The target is a bacterial BolA family transcriptional regulator.

Target sequence: MTTADIIIAKIKEQLPSAQIRATDLTGGGDHWQLVVRAAEFKGKGLIEQHQMIYRALGDMMRQEIHALSLDTKEA

Starting antibody Fv, with heavy (HC) and light (LC) chains each numbered sequentially: VH: QVQLVESGGGLVQPGRSLRLSCAASGFIFIIHYMHWVRQVPGKGLEWVSGIKPFVGNTVYADFVKGRFTIARDNAKNSLFLQMNSLRAEDTALYYCAKESYSTTSGLLYMDVWGQGTTVTVSS VL: AIQMTQSPSSLSASVGDRVTITCRTSQTARRDLNWYQQKPGKAPKLLIYDASRLQSGVPSRFSGSGYGTDFTLTISSLQPEDFATYFCQQRYKGLIAFGQGTKVEIK

A model of the two together, with the target as the first chain:
């Protein structure tokens, strides 16, 4: 499994409807752009949407992910 | 307008502590990576520490060696640097810097800097 | 640790000159390299990001190029306001590094 596969799986575990595009911006596996569209974002502001992603990634934000940029929207 | 205003610098003796503050306004603070960068007059820029958005995992330059702690108070739009066991080589102008945020490109760069606060460590 | 070396460390030039500054990194940045300008007594200002993208409000005489470990900032026709110090900067594995700077002085 690639790092991208793990990221996608962790997000889908918490947000089952999510459609995710993960881009490795540096090629080093540590700086990711995530485009996430999810029904679970209904009624949630941008800050809460991003917080939901940070929570879903959990320990990866301490370990593998050194920089994260999020593009989130209700599906 | 986006602003970063540093404070808390001053003259202190070696071995003492200082706490720097940075007041942020004009942007959504909680979603931005924030940094401290220092500069000895007439010298180059030296990154000190960074803190991630939200809960804020922290990273430090090697020279810090556990002496400094970066923190953020997202409710008060404030960034801090607790500097302990200060040494003469820590004498510098300390900048607060905000990284960009883009939902389309994902690119990060330090797009807004404060004017800095001066720390002088001397007997 | 990331080693970033700019060349030259300083240069003297006249208004209208073409100026080229290089930045070499010990770790690949691919395109994730930024350029900043700093005038005396002022905070740094972003010029170029992602190796070649011009920040809003920056004159088109500035350009950047490069990929991997070798990068270039070019000023096509130096203006009086361009006399400053220029820094390259990289993000790698959660760390930030700056080049040592290149001072551009009036001849």
């Amino acid at each position: 499994m690639t790092t991208a596969d793990i990221i996608i799986a962790k997000i889908k575990e918490q947000l089952p409807s999510a459609q995710i595009r993960a881009t490795d911006l540096t090629g080093g596996g540590d700086h990711w752009q995530l485009v996430v569209r999810a029904a679970e974002f209904k009624g949630k502001g941008l800050i809460e949407q991003h917080q939901m992603i940070y929570r879903a990634l959990g320990d990866m934000m301490r370990q593998e992910i050194h920089a994260l940029s999020l593009d989130t929207k209700e599906a | 307008q986006v602003q970063l205003v540093e404070s808390g610098g001053g003259l202190v003796q070696p071995g003492r502590s200082l706490r720097l503050s940075c007041a942020a306004s004009g942007f959504i603070f909680i979603i931005h990576y924030m940094h401290w960068v220092r500069q000895v007059p007439g010298k180059g820029l030296e990154w000190v520490s960074g803190i991630k958005p939200f809960v804020g995992n922290t990273v430090y330059a090697d020279f810090v060696k556990g002496r400094f702690t970066i923190a953020r108070d997202n409710a008060k739009n404030s960034l801090f640097l607790q500097m302990n066991s200060l040494r003469a080589e820590d004498t510098a102008l300390y900048y607060c810097a905000k990284e960009s945020y883009s939902t389309t490109s994902g690119l990060l760069y330090m797009d807004v800097w404060g004017q800095g606060t001066t720390v002088t460590v001397s007997s | 640790a990331i080693q970033m070396t700019q060349s030259p460390s300083s240069l003297s030039a006249s208004v209208g000159d073409r100026v080229t500054i290089t930045c070499r990194t010990s770790q690949t940045a691919r395109r994730d390299l930024n350029w900043y300008q700093q005038k005396p007594g002022k905070a740094p200002k972003l010029l170029i990001y992602d190796a070649s993208r011009l920040q809003s409000g920056v004159p088109s005489r500035f350009s950047g190029s490069g990929y991997g470990t070798d990068f270039t900032l070019t000023i096509s026709s130096l203006q009086p306001e361009d006399f400053a110090t220029y820094f390259c900067q990289q993000r790698y594995k959660g760390l930030i590094a700056f080049g040592q700077g290149t001072k551009v002085e009036i001849k």

The structures and effects on binding described here all come from computation rather than experiment.

With HC Y101L+LC G94K, predicted binding deteriorates relative to the starting design, our first template. HC Tyr101, in CDR-H3, packs against and hydrogen-bonds to target His50, and also bonds to the backbone of target Leu70. Leucine's side chain cannot form such bonds. LC Gly94, in CDR-L3, only grazes target Asp30 and His66. The variant has no reliable pose, so its new contacts are unknown.

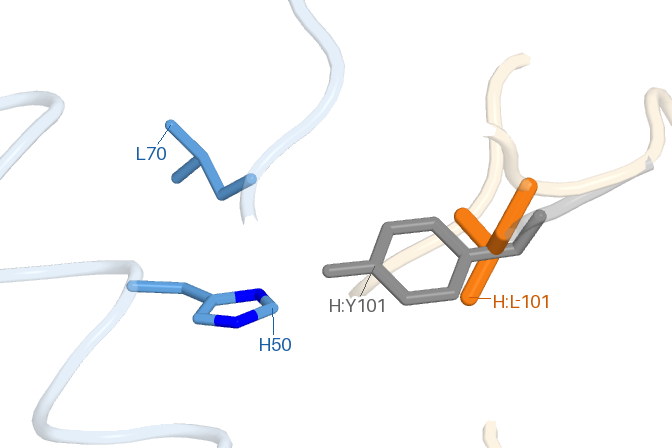
HC Y101L laid onto the template's pose near target His50 and Leu70, with the old side chain gray, the new one orange and target residues blue. These views use one predicted model apiece and draw its polar contacts as dashes; some don't hold up in repeat predictions, and the text doesn't count them.

On this prediction, HC Y101F+LC G94M would make binding weaker. Phenylalanine keeps the ring of HC Tyr101 but drops its hydroxyl, while methionine adds bulk at LC position 94. The hydroxyl may matter, but with two substitutions and no trustworthy pose, we cannot tell.

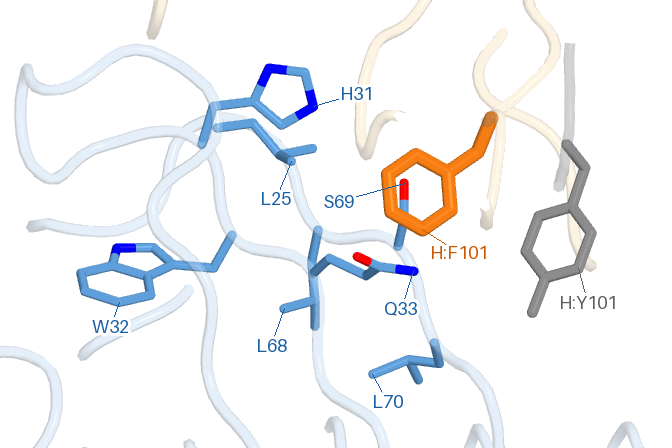
HC Y101F laid onto the template's pose, with target residues including His31, Ser69 and Leu70.

In terms of predicted binding, HC Y101L+L108D is a step backward from the template. Besides removing the tyrosine, it puts a charge where HC Leu108, also in CDR-H3, packs against target His31. Burying a carboxylate is usually costly, though the complex is too uncertain to show whether that happens here.

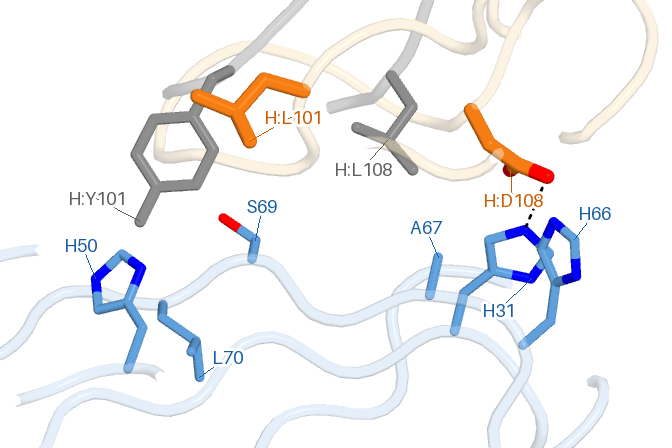
HC Y101L+L108D with target residues including His31, His50 and Leu70.

The variant containing HC K52W+G106H is predicted to bind more loosely. HC Lys52, in CDR-H2, hydrogen-bonds to the backbone of target Met61 and Ile65 and rests on His66. HC Gly106, in CDR-H3, uses its own backbone to bond with target His31 and Ser69. Bulky rings could disturb either set of bonds, and no dependable pose emerges.

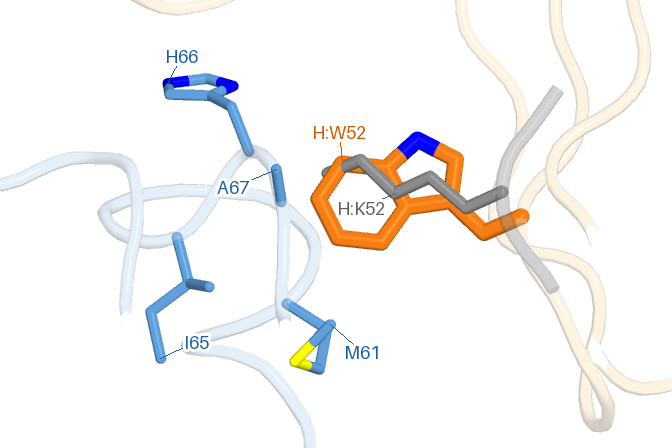
HC K52W with target Met61, Ile65, His66 and Ala67.

Modelled binding also declines after HC P53F+F54L. These CDR-H2 residues sit on a target helix, where HC Pro53 meets Tyr54 and HC Phe54 covers Ile47, His50, Gln51 and Tyr54. Moving the aromatic ring one position along plausibly spoils that fit, although the variant's placement is unresolved.

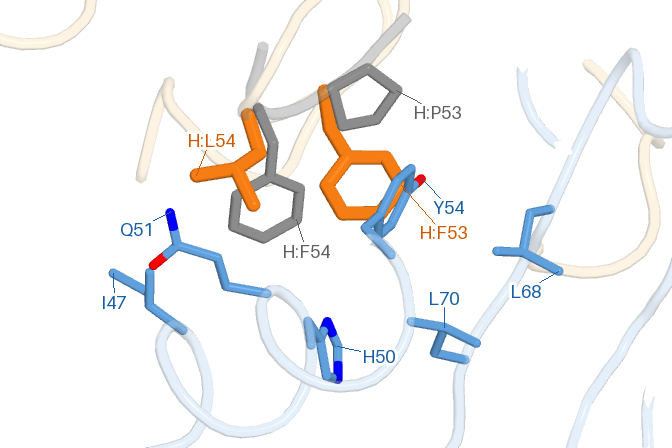
HC P53F+F54L laid onto the template's pose near target Ile47, His50, Gln51 and Tyr54.

HC I28Y+L108V would be expected to weaken binding. It enlarges the CDR-H1 residue lying against target Ile47 and shortens the one against target His31. Crowding at the first site or a gap at the second could be responsible, but there is no credible pose to check.

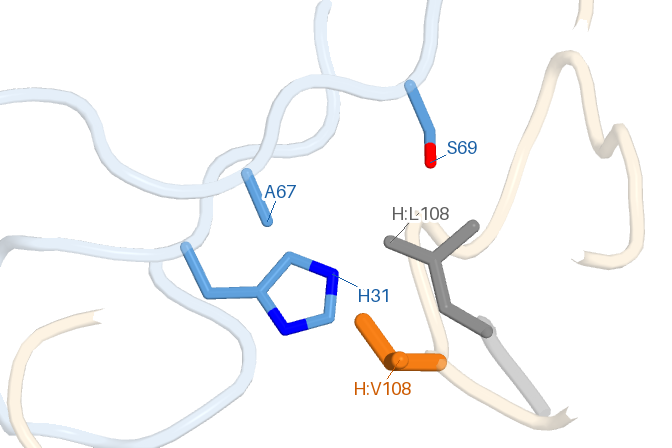
HC L108V laid onto the template's pose near target His31, Ala67 and Ser69.

HC K52R+S102K is a predicted loss against the template. Arginine retains the charge of HC Lys52 but presents a broader tip to the backbone of target Met61 and Ile65. Lysine adds another charge in CDR-H3, where HC Ser102 only brushes target Ser69. The modelled complex is too doubtful to separate their effects.

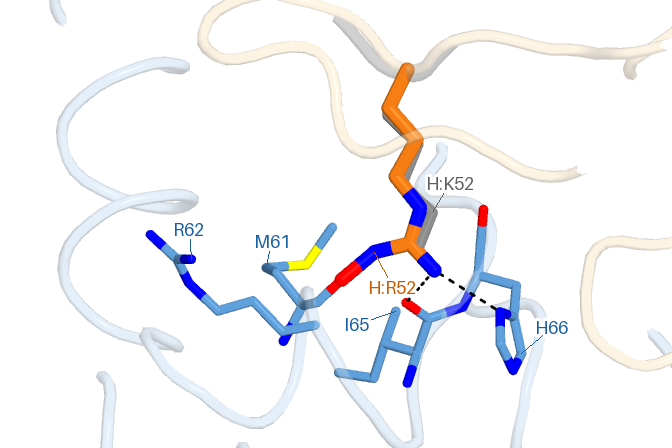
HC K52R with target Met61, Arg62, Ile65 and His66.

The sequence with HC P53T alone binds more loosely in the calculation and cannot be placed with confidence. Proline both packs against target Tyr54 and restricts the backbone of CDR-H2. Threonine is more polar and more flexible, so the cost may lie in packing, loop shape or both.

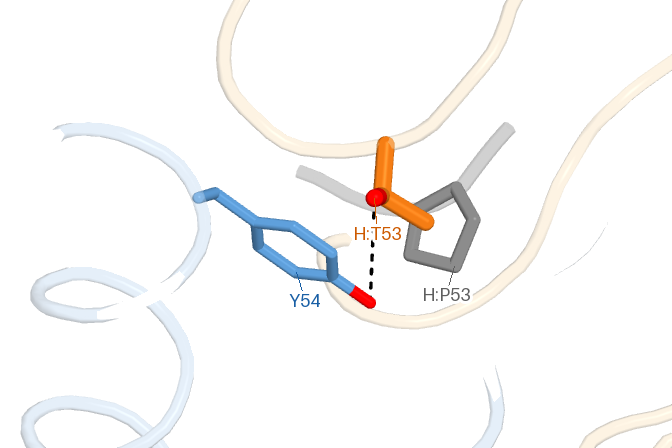
HC P53T beside target Tyr54.

Predicted binding remains comparable after HC G106Y. The glycine's backbone bonds to target His31 and Ser69 give way to tyrosine packing on target Leu25. Elsewhere, HC Ser102, HC Leu108 and LC Arg91 gain contacts, while HC Tyr33 loses its hold on target Ala67 and Leu68, and LC Arg30 leaves target Thr26. Gains and losses appear to cancel, and the template keeps its glycine.

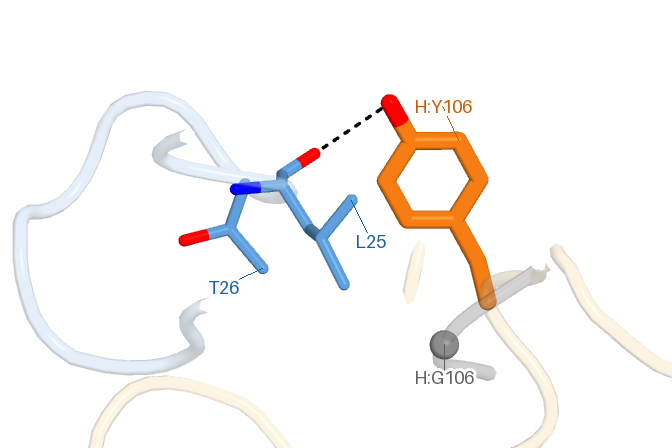
HC G106Y near target Leu25 and Thr26, with the old binder laid onto the new pose.

According to the prediction, HC Y101F+L108I would reduce binding. HC position 101 again loses its hydroxyl, and isoleucine shifts the branch point of the side chain against target His31. No convincing pose results. Every variant replacing HC Tyr101 has fared worse, though each carries a second substitution.

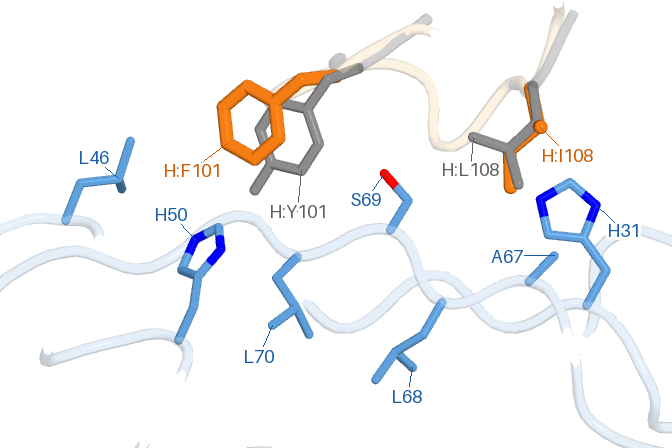
HC Y101F+L108I with target residues including His31, His50 and Leu70.

For modelled binding, LC R91S is a step down from the template. LC Arg91, in CDR-L3, packs against Ala67 on a target strand. Serine probably cannot reach that far, and it also removes a charge, but the uncertain pose leaves the cause open.

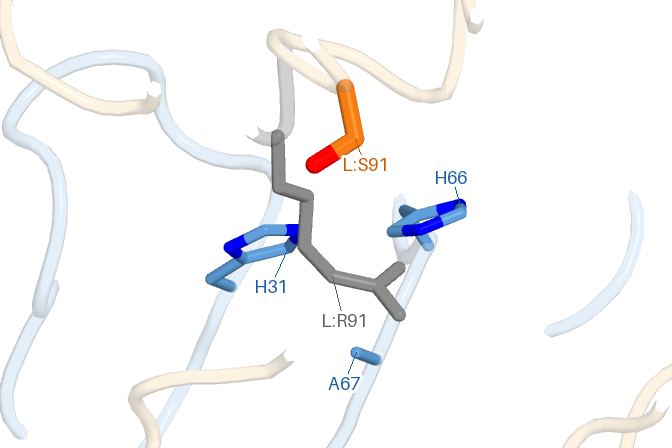
LC R91S with target His31, His66 and Ala67.

The variant containing HC I31L+L108M is predicted to bind far more tightly. In CDR-H1, HC Ile31 hardly reaches target Ile47, whereas leucine packs against Leu46, Ile47 and His50 on the helix. HC Met108 keeps the contact with target His31 and extends to Ala67 and Leu68. HC Tyr101 also picks up target Ser69 and HC Leu107 reaches target Leu25, while LC Arg30 lets go of target Gly27.

Both new side chains seem to fill space better, leucine by branching farther out and methionine by being long and flexible. Their shares of the gain cannot be separated. This variant becomes the template.

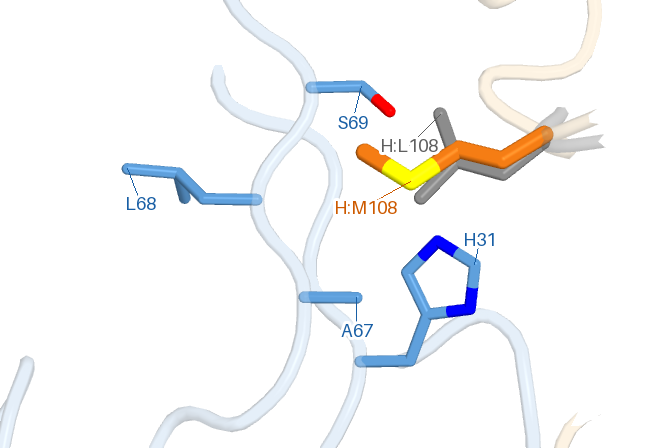
HC L108M with target His31, Ala67, Leu68 and Ser69.

Computed binding deteriorates sharply after HC G106A+LC R30Y, and the pose becomes unreliable. In the template, the HC Gly106 backbone bonds to target Ser69, and LC Arg30, in CDR-L1, lies against target Thr26. The earlier template tolerated tyrosine at HC position 106, which casts some suspicion on the loss of arginine, but neither substitution is tested alone.

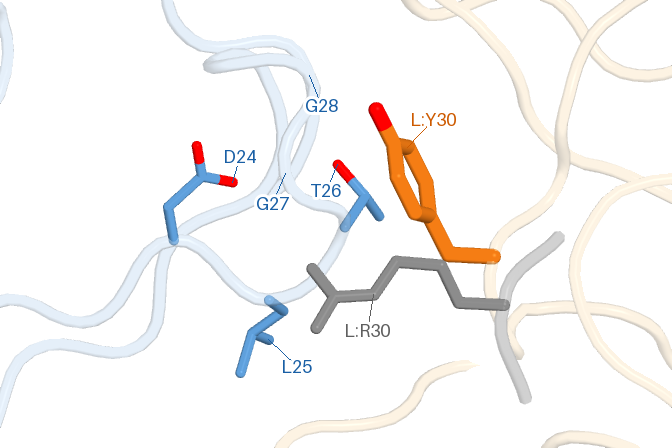
LC R30Y with the target stretch from Asp24 to Gly28.

On this prediction, HC I30V would leave binding about the same. Valine packs against target Ile47 just as isoleucine does, suggesting that the extra carbon contributes little at this CDR-H1 position. The template retains isoleucine.

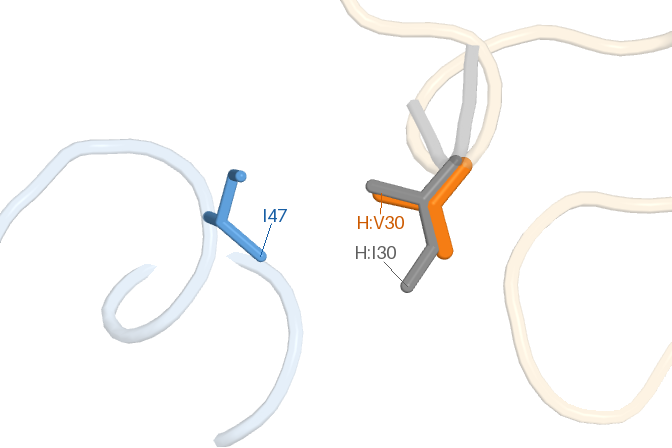
HC I30V beside target Ile47.

In predicted binding, HC K52Q is an improvement over the template. Glutamine keeps the hydrogen bond to the backbone of target Met61, but here lacks lysine's bond to Ile65 and its packing on His66. The contacts therefore do not explain the gain. A neutral amide may be cheaper to bury than a charge, especially near target Arg62. HC Gln52 joins the template.

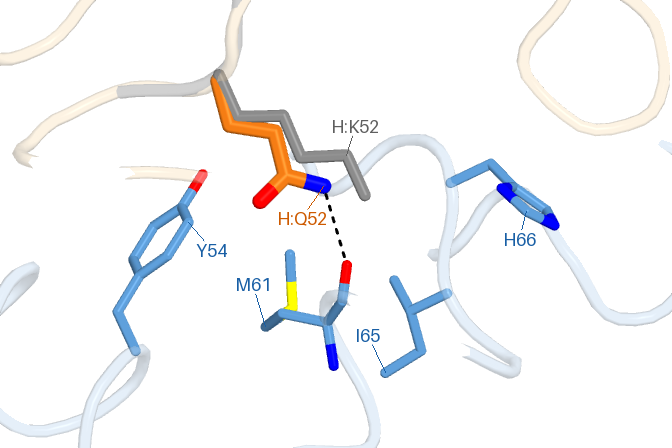
HC K52Q with target Tyr54, Met61, Ile65 and His66.

With LC D32S, the binder is expected to hold the target more loosely. The CDR-L1 aspartate only skims target Thr26 and His31, and serine skims just Thr26. The larger changes are remote: HC Leu31 loses target Leu46 and Ile47, and HC Tyr33 loses its bond to target Leu68. New contacts from HC Ser102, HC Thr103 and LC Arg30 apparently do not compensate. The aspartate may help position the binder as a whole.

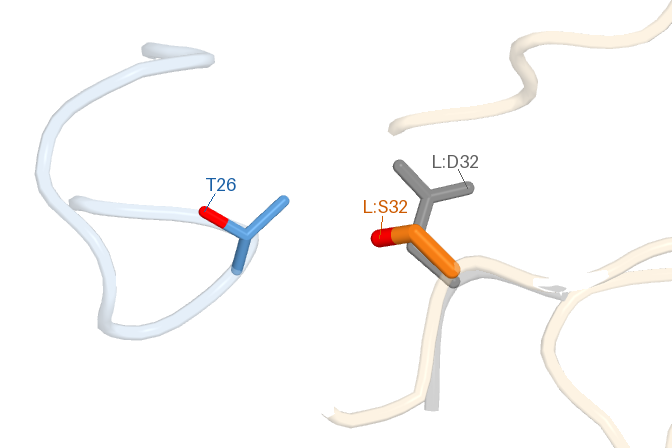
LC D32S near target Thr26, with the old binder laid onto the new pose.

Modelled binding falls steeply after HC Y33F. This CDR-H1 tyrosine packs on target Ala67 and hydrogen-bonds to the backbone of Leu68, while phenylalanine merely grazes target His66. HC Leu31 also slips off target Leu46 and Ile47, and CDR-H3 rearranges its contacts. Since only a hydroxyl is removed, its bond to the strand likely anchors the surrounding fit.

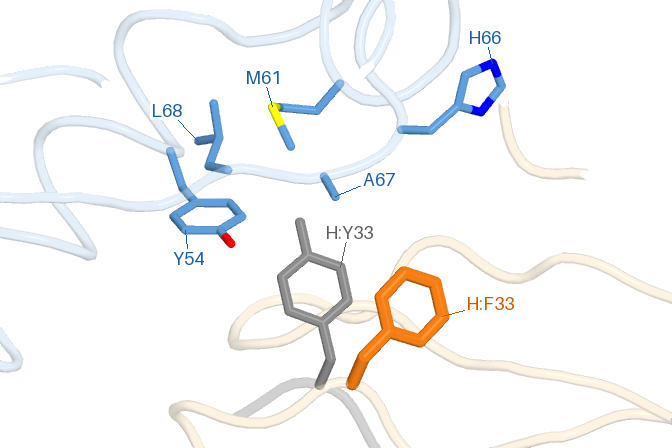
HC Y33F with target residues including His66, Ala67 and Leu68.

The prediction is that HC I28T+T104Q would make binding stronger. The smaller, more polar HC Thr28 still packs on target Ile47. In CDR-H3, HC Thr104 has a backbone bond to target Gln33, which the new glutamine only lightly touches. These contacts offer no clear reason for the gain, and neither substitution can be credited alone. Both are carried forward.

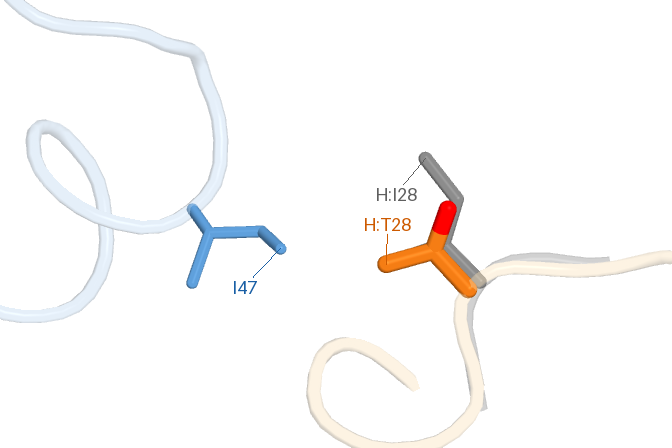
HC I28T beside target Ile47.

The best design overall carries HC I28T+I31L+K52Q+T104Q+L108M and an unchanged LC. It has a confidently modelled interface and is predicted to bind far better than the starting design.

Final sequence: VH: QVQLVESGGGLVQPGRSLRLSCAASGFTFILHYMHWVRQVPGKGLEWVSGIQPFVGNTVYADFVKGRFTIARDNAKNSLFLQMNSLRAEDTALYYCAKESYSTQSGLMYMDVWGQGTTVTVSS VL: AIQMTQSPSSLSASVGDRVTITCRTSQTARRDLNWYQQKPGKAPKLLIYDASRLQSGVPSRFSGSGYGTDFTLTISSLQPEDFATYFCQQRYKGLIAFGQGTKVEIK

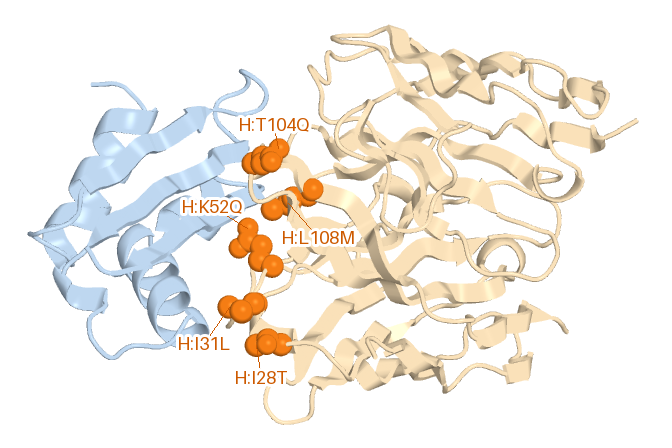
The final complex, with the target pale blue, the binder pale orange and side chains that differ from the start as orange spheres.

Against the target helix running from Leu46 to Tyr54, the predictions favor well-fitted nonpolar side chains: leucine at HC 31, proline at HC 53 and phenylalanine at HC 54. The neighboring contacts with target Ile47 are more forgiving, accepting threonine at HC 28 and either isoleucine or valine at HC 30.

Along target Met61 and Ile65 to Leu70, they favor hydrogen bonds to the backbone, supported by packing. HC Tyr33 bonds to Leu68, HC Tyr101 to Leu70, and the neutral HC Gln52 to both Met61 and Ile65 in the final model. The long side chains of HC Met108 and LC Arg91 cover target Ala67, while LC Arg30 meets target Asp24 and Thr26.

The clearest things to avoid, on these predictions, are removing the hydroxyl of HC Tyr33, replacing HC Pro53 with threonine, and trimming LC Arg91 or LC Asp32 to serine. Replacing HC Tyr101, HC Phe54 or LC Arg30, enlarging HC 52, or putting aspartate, valine or isoleucine at HC 108 also looks unfavorable, though that evidence comes only from paired substitutions.